Scientist: Which surface of mouse Lithostathine-2 does this 83-residue minibinder cover? Here are the sequences.

Target: QVAEEDFPLAEKDLPSAKINCPEGANAYGSYCYYLIEDRLTWGEADLFCQNMNAGHLVSILSQAESNFVASLVKESGTTASNVWTGLHDPKSNRRWHWSSGSLFLFKSWATGAPSTANRGYCVSLTSNTAYKKWKDENCEAQYSFVCKFRA

Starting binder: QLSSLERLRSSLPFRKAELREVQEQMAQLKADFKALVAASGGGALGSPAAREYERRLSALERRFLRIIAAIQRERRRLRRQQQ

Folding the sequences together gives this model.
């Protein structure tokens, strides 16, 4: 019964931190998510997000997070057909990586993706799946994107 | 009003230039701190210089986000007026 009294502040004793995200960004869990309407290539978009604290193109690590990101994009009122995520295949070997370095386990591929005939190496959310499903795309395509970052 | 729309249209390039300037300042700050860490054999990482670096970087990150918010508000206003 000694360990928790030895800490200056035990995590269970701290008030629940409310994430303060900048105007235009939405909080989910311990991160902020920001739809950027500028259209950039995948690489440019990830570098843009890196100007934010621990920022990268959005990683989507669970069904709940997928539903949240889809809602965020849809509620923005965008007409974009595609929105970049941080998922890419940097070695062109069909091993997918989040640019954030998060472990790739959760999958939400649209029907027919990833393509076997017309392979893409970067991954977008598609409007025809209400931004819930993923399609592999040409990384040089210029799309709007979601950044995920710490407040 | 038409002059309000013209002001919004003319301010966006200026805001984009401000955004690029902040990006350049962040890149320079990061490069300067990397060089300091290398020159000190890693000693700078736990030092007052590291805290100053974090303070300056955080301020630039907040400015970056404020400029983006302004750009996106202005674009949404322009889109609504063009409906």
């Amino acid at each position: 019964q000694v360990a928790e009294e030895d800490f200056p502040l035990a995590e269970k004793d701290l008030p629940s931190a409310k994430i303060n995200c900048p105007e235009g960004a939405n909080a989910y869990g311990s991160y902020c998510y920001y739809l950027i309407e500028d259209r950039l290539t995948w690489g440019e978009a990830d570098l843009f997000c890196q100007n934010m604290n621990a920022g990268h193109l959005v990683s989507i690590l669970s069904q709940a997070e997928s539903n949240f990101v889809a809602s965020l994009v849809k509620e923005s009122g965008t007409t974009a057909s595609n929105v970049w995520t941080g998922l890419h295949d940097p070695k062109s070997n069909r091993r997918w990586h989040w640019s954030s370095g998060s472990l790739f386990l959760f999958k939400s591929w649209a029907t027919g993706a990833p393509s076997t005939a017309n392979r893409g190496y970067c991954v977008s959310l598609t409007s025809n799946t209400a931004y819930k499903k993923w399609k592999d795309e040409n990384c040089e395509a210029q799309y709007s994107f979601v950044c995920k970052f710490r407040a | 009003q038409l002059s309000s729309l013209e002001r919004l249209r003319s301010s966006l390039p200026f805001r984009k230039a401000e955004l690029r300037e902040v990006q350049e300042q962040m890149a320079q700050l990061k490069a300067d701190f990397k060089a300091l860490v290398a020159a000190s054999g890693g000693g700078a990482l736990g030092s007052p210089a590291a805290r100053e670096y974090e303070r300056r970087l955080s301020a630039l990150e907040r400015r970056f986000l404020r400029i983006i918010a302004a750009i996106q508000r202005e674009r949404r206003r322009l889109r609504r007026q063009q409906q």

Colleague: It covers a hydrophobic patch formed by target P22, Y34, F48, M52 and F149, bordered by polar N51 and N53 and acidic E23, E37 and D38. The binder's third helix makes most of the contacts, with help from its second. The structures and all effects on binding are computational predictions, not measurements.

Scientist: Each trial edits the parent sequence, meaning the best binder so far. What is the verdict on L19→F + A69→W?

Colleague: Detrimental, by prediction. Binder position 19 still lies against target F48, and position 69 against target E23. The binder gains contacts with target L40 and E44, but its R73 loses a salt bridge to E23 and its Q72 stops packing against E37. Tryptophan may crowd its neighbours, though the two edits can't be separated.

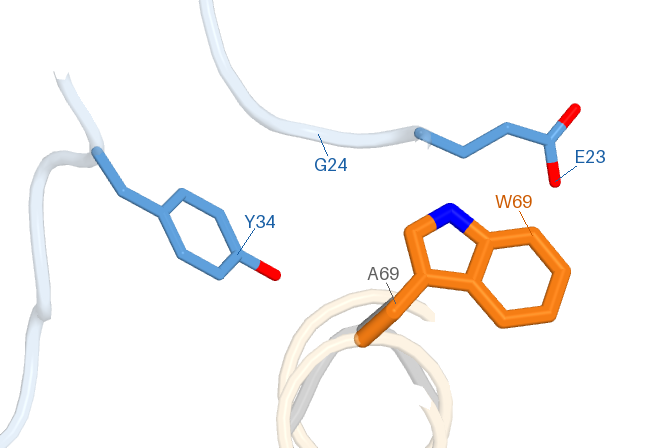
A69→W, with the old side chain gray, the new one orange and target E23, G24 and Y34 blue. Each close-up shows one of several predicted models, with close polar atoms joined by dashes; the discussion ignores those that don't recur across predictions.

Scientist: How does predicted affinity change with A69→L alone?

Colleague: Predicted affinity falls sharply. Leucine still touches target E23, but this position's backbone hydrogen bond to target Y34 disappears. Binder L65 also leaves Y34, and binder Q72 loses its bond to the target's E37 backbone. A small residue here probably lets the third helix sit close.

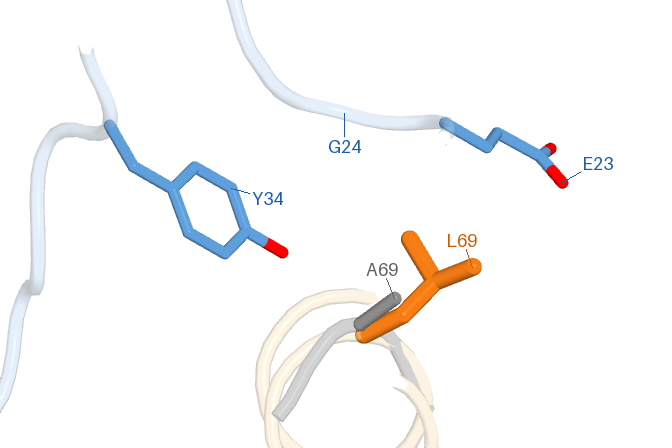
A69→L beside target E23, G24 and Y34.

Scientist: Should L65→W + R75→Q bind worse than the parent sequence?

Colleague: Yes, it is predicted to bind far worse. Tryptophan meets the same target residues as leucine: P22, Y34, M52 and F149. Glutamine replaces a salt bridge to target D38 with a hydrogen bond. Other contacts shift, with binder M26 and E61 leaving target N51 and N53. Either added bulk or lost charge could be responsible.

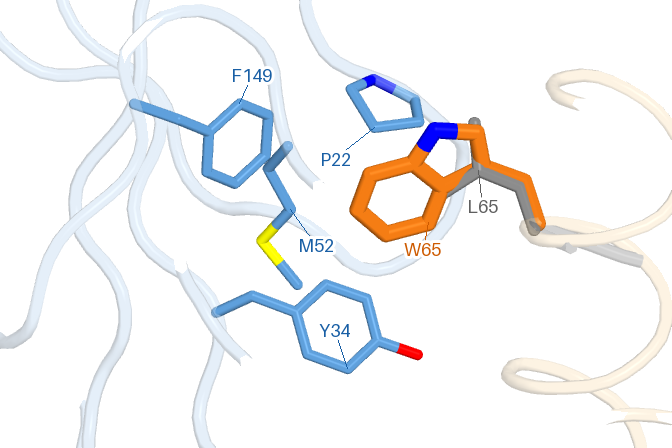
L65→W near target P22, Y34, M52 and F149, with the old binder overlaid on the new pose.

Scientist: Would Q72→I + R75→H make a stronger or weaker candidate?

Colleague: Much weaker, the prediction suggests, with no reliable placement on the target. In the parent sequence, Q72 hydrogen-bonds to the backbone of target L35 and E37, while R75 pairs with target D38. Isoleucine's side chain cannot hydrogen-bond, and histidine is shorter than arginine and mostly uncharged, so both attachments may suffer.

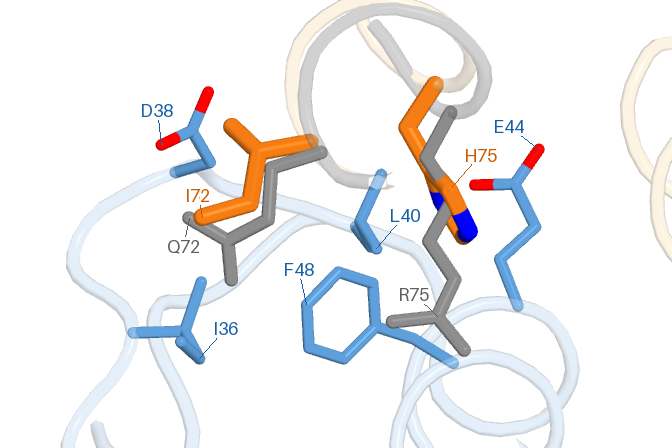
Q72→I + R75→H with target I36, D38, L40, E44 and F48, the old binder overlaid on the new pose.

Scientist: Your verdict on E61→M + Q72→W?

Colleague: Strongly detrimental, as modelled. Binder E61 normally rests against target N53, but this variant's position is too uncertain to assign new contacts. A bulky ring probably cannot reproduce glutamine's bonds to the target backbone.

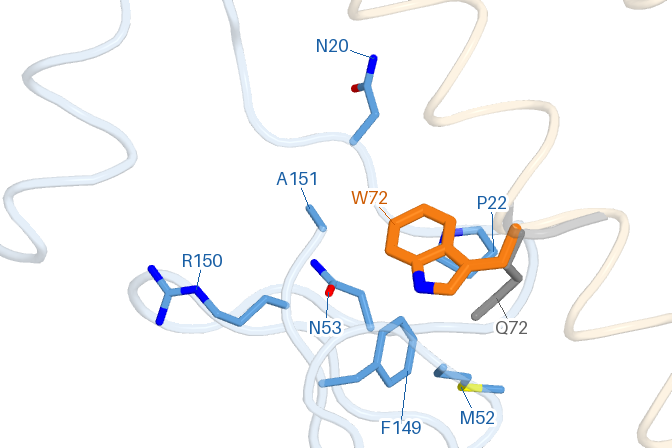
Q72→W with target residues including P22, M52, N53 and F149, the old binder overlaid on the new pose.

Scientist: Describe the change in predicted affinity from M26→E + Q72→K.

Colleague: Predicted affinity drops steeply, and no dependable binding arrangement emerges. Glutamate puts a charge where methionine touches target N51. Lysine can only donate hydrogen bonds, whereas glutamine's amide also accepts them, which may matter against exposed backbone.

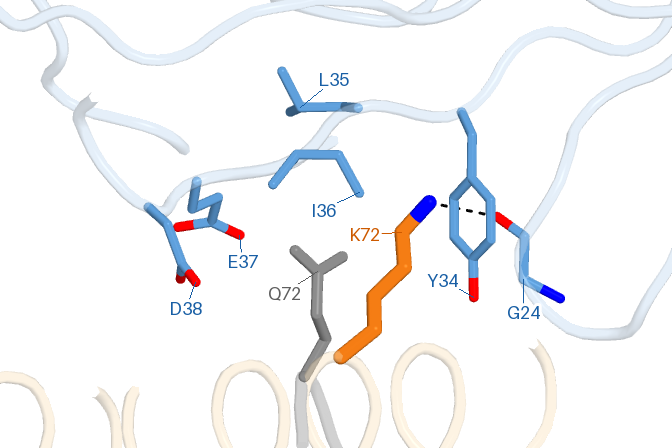
Q72→K with target G24 and Y34 through D38.

Scientist: Should we expect M26→H to bind worse than the parent sequence?

Colleague: No, it is predicted to bind better, and it becomes the parent sequence. Histidine, on the second helix, sits against target N51 as methionine does. A polar ring may suit that amide, though the contacts alone don't explain the gain.

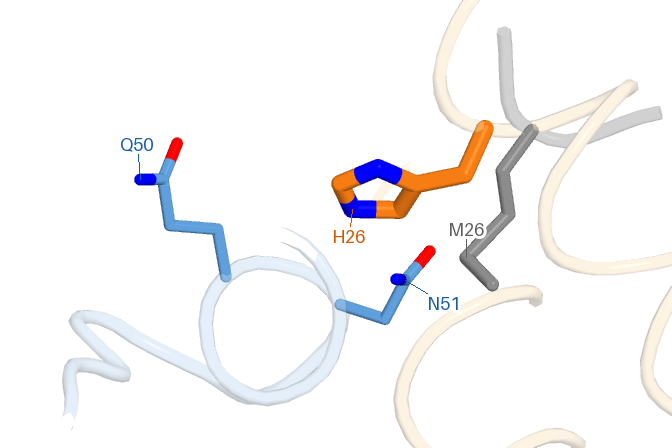
M26→H beside target Q50 and N51.

Scientist: Is I68→V a stronger or weaker candidate?

Colleague: Slightly stronger in the prediction, so it is carried forward. Valine, on the third helix, keeps isoleucine's contacts with target Y34 and F48. Being one carbon smaller, it may fit against those rings a little more easily.

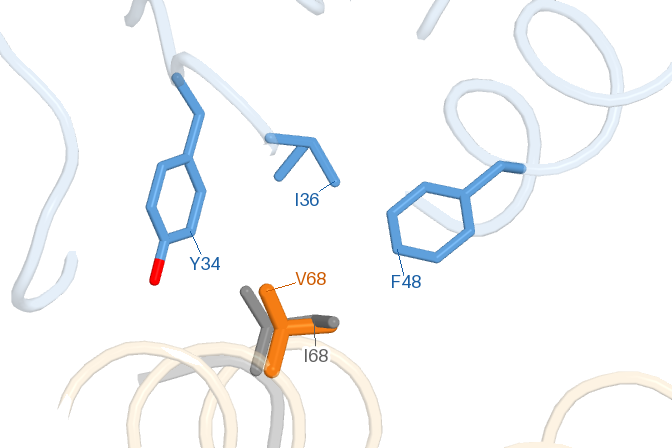
I68→V beside target Y34, I36 and F48.

Scientist: And the verdict on Q23→T?

Colleague: Neutral, as computed, so the parent sequence keeps Q23. This second-helix residue now touches target N51, and the shorter threonine does too.

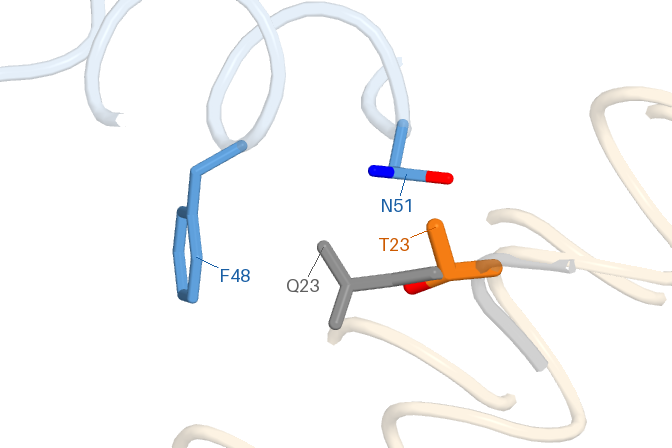
Q23→T beside target F48 and N51.

Scientist: What happens to predicted affinity with L19→R + E61→Q?

Colleague: Predicted affinity rises, and both edits enter the parent sequence. Arginine keeps leucine's contact with target F48 and adds a salt bridge to target D38, as its long, charge-tipped chain allows. Glutamine stays against target M52 and N53 while removing a negative charge. Binder H26 also gains a hydrogen bond to target N51. Neither edit can take the credit alone.

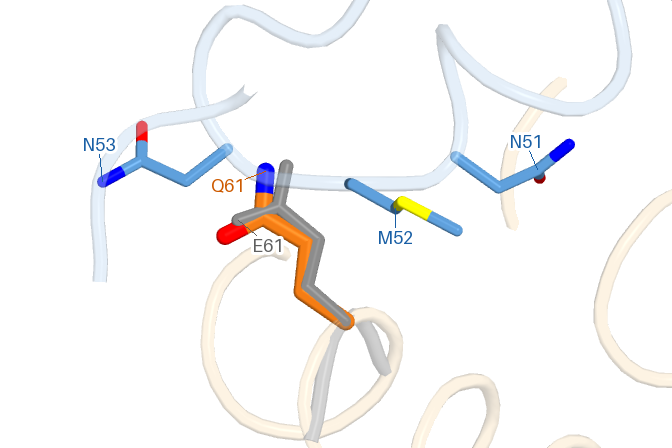
E61→Q beside target N51, M52 and N53.

Scientist: In deciding what to keep, should we expect R75→N to bind worse?

Colleague: No, predicted binding is about the same, and the parent sequence stands. The salt bridge to target D38 goes, as does binder R73's packing against target E23, but binder R76 now pairs with target E37. That new pair, together with binder R19 reaching D38, may compensate.

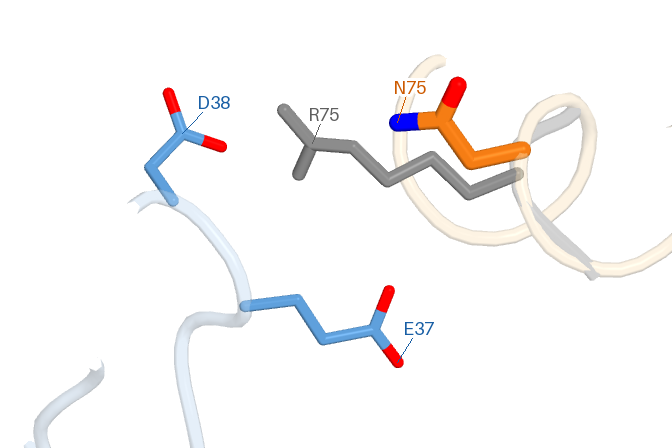
R75→N with target E37 and D38.

Scientist: Would Q23→M be stronger or weaker?

Colleague: Neither; it looks equivalent in the prediction and isn't kept. Methionine touches target F48 as well as N51, but binder H26 loses its hydrogen bond to N51. The two changes may cancel.

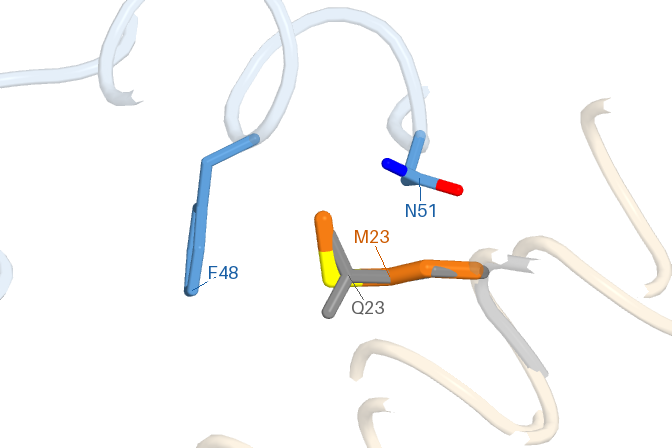
Q23→M beside target F48 and N51.

Scientist: What is the verdict on F64→A?

Colleague: Severely detrimental, by prediction, leaving the binder without a convincing position on the target. The phenylalanine ring reaches from the third helix to target F48, N51 and M52. Alanine is presumably too small to cover that largely hydrophobic surface.

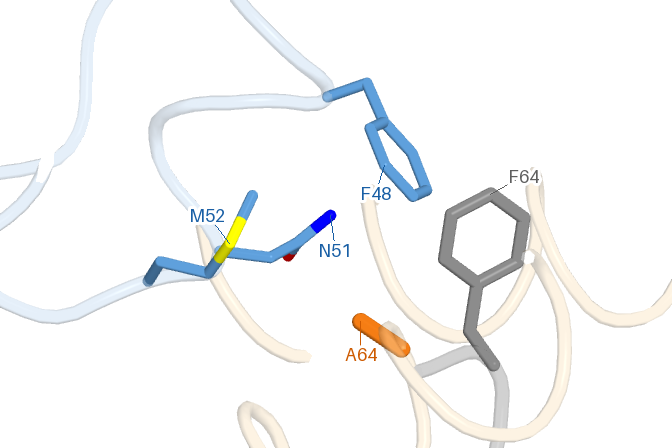
F64→A with target F48, N51 and M52.

Scientist: How does predicted affinity respond to S3→E + Q72→K?

Colleague: Predicted affinity falls a long way. Position 3, on the first helix, has no lasting target contact either way. Lysine bonds to the backbone of target G24 instead of L35 and E37. Binder Q61 gains a bond to the target's N53 backbone, while H26 loses its bond to N51. Losing glutamine's attachment seems the likelier cause.

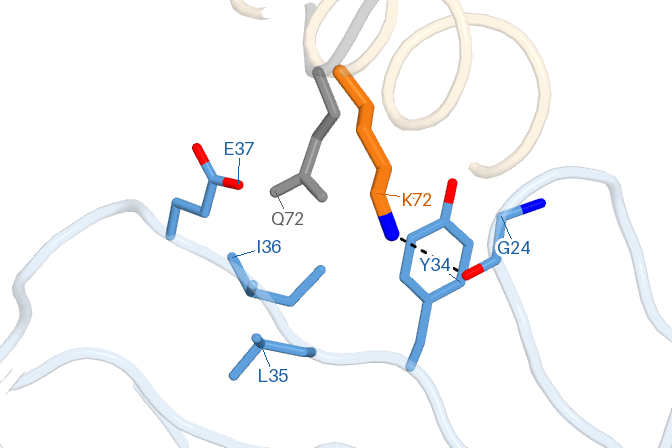
Q72→K with target G24 and Y34 through E37.

Scientist: Should R15→Y + Q72→K bind worse than the parent sequence?

Colleague: Yes, far worse, as modelled, and where it would sit is unclear. Binder R15, on the second helix, has no consistent target contact to lose, so suspicion again falls on replacing Q72.

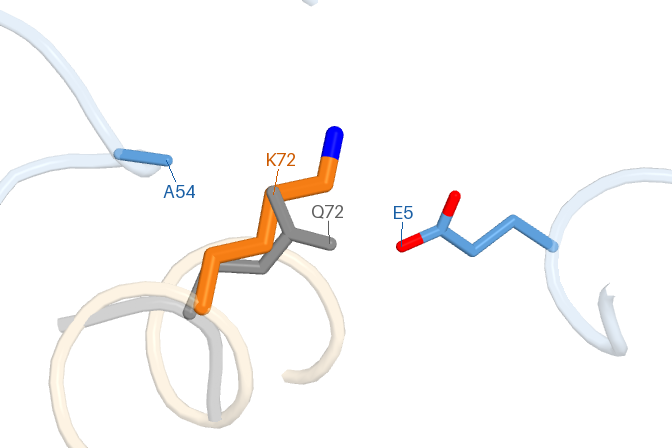
Q72→K with target E5 and A54, the old binder overlaid on the new pose.

Scientist: Which design comes out best overall?

Colleague: The one carrying L19→R + M26→H + E61→Q + I68→V. It is predicted to bind far better than the starting binder, with a confidently modelled interface.

Final binder: QLSSLERLRSSLPFRKAERREVQEQHAQLKADFKALVAASGGGALGSPAAREYERRLSALQRRFLRIVAAIQRERRRLRRQQQ

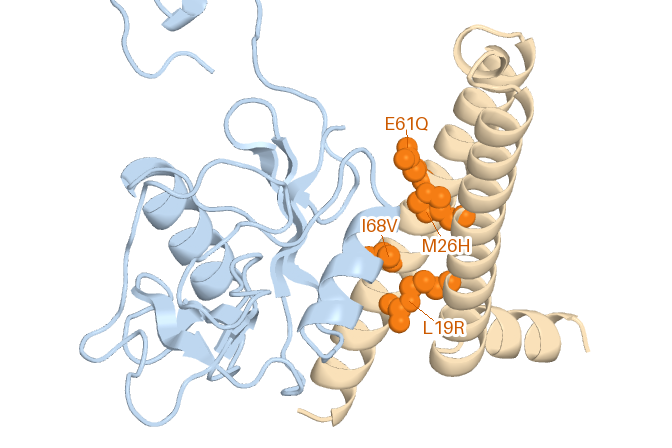
The final complex, with the target pale blue, the binder pale orange and side chains that differ from the start as orange spheres.

Scientist: So what does this target want from a binder?

Colleague: The predictions favor a close-fitting hydrophobic face on the third helix: aromatic F64, leucine at 65, valine narrowly over isoleucine at 68, and small A69. Beside it, they favor glutamine at 72 for bonding to the target backbone. Every variant replacing it fares far worse, although each carries a second edit.

Around that core, they favor polar H26 against target N51, and R19 together with Q61. Binder R19, R73, R75 and R79 pair with the target's acidic border, though position 75 tolerates asparagine with R19 present, and position 23 accepts threonine or methionine. The predictions argue against shrinking F64 to alanine, replacing Q72, or adding bulk at 69 and possibly 65.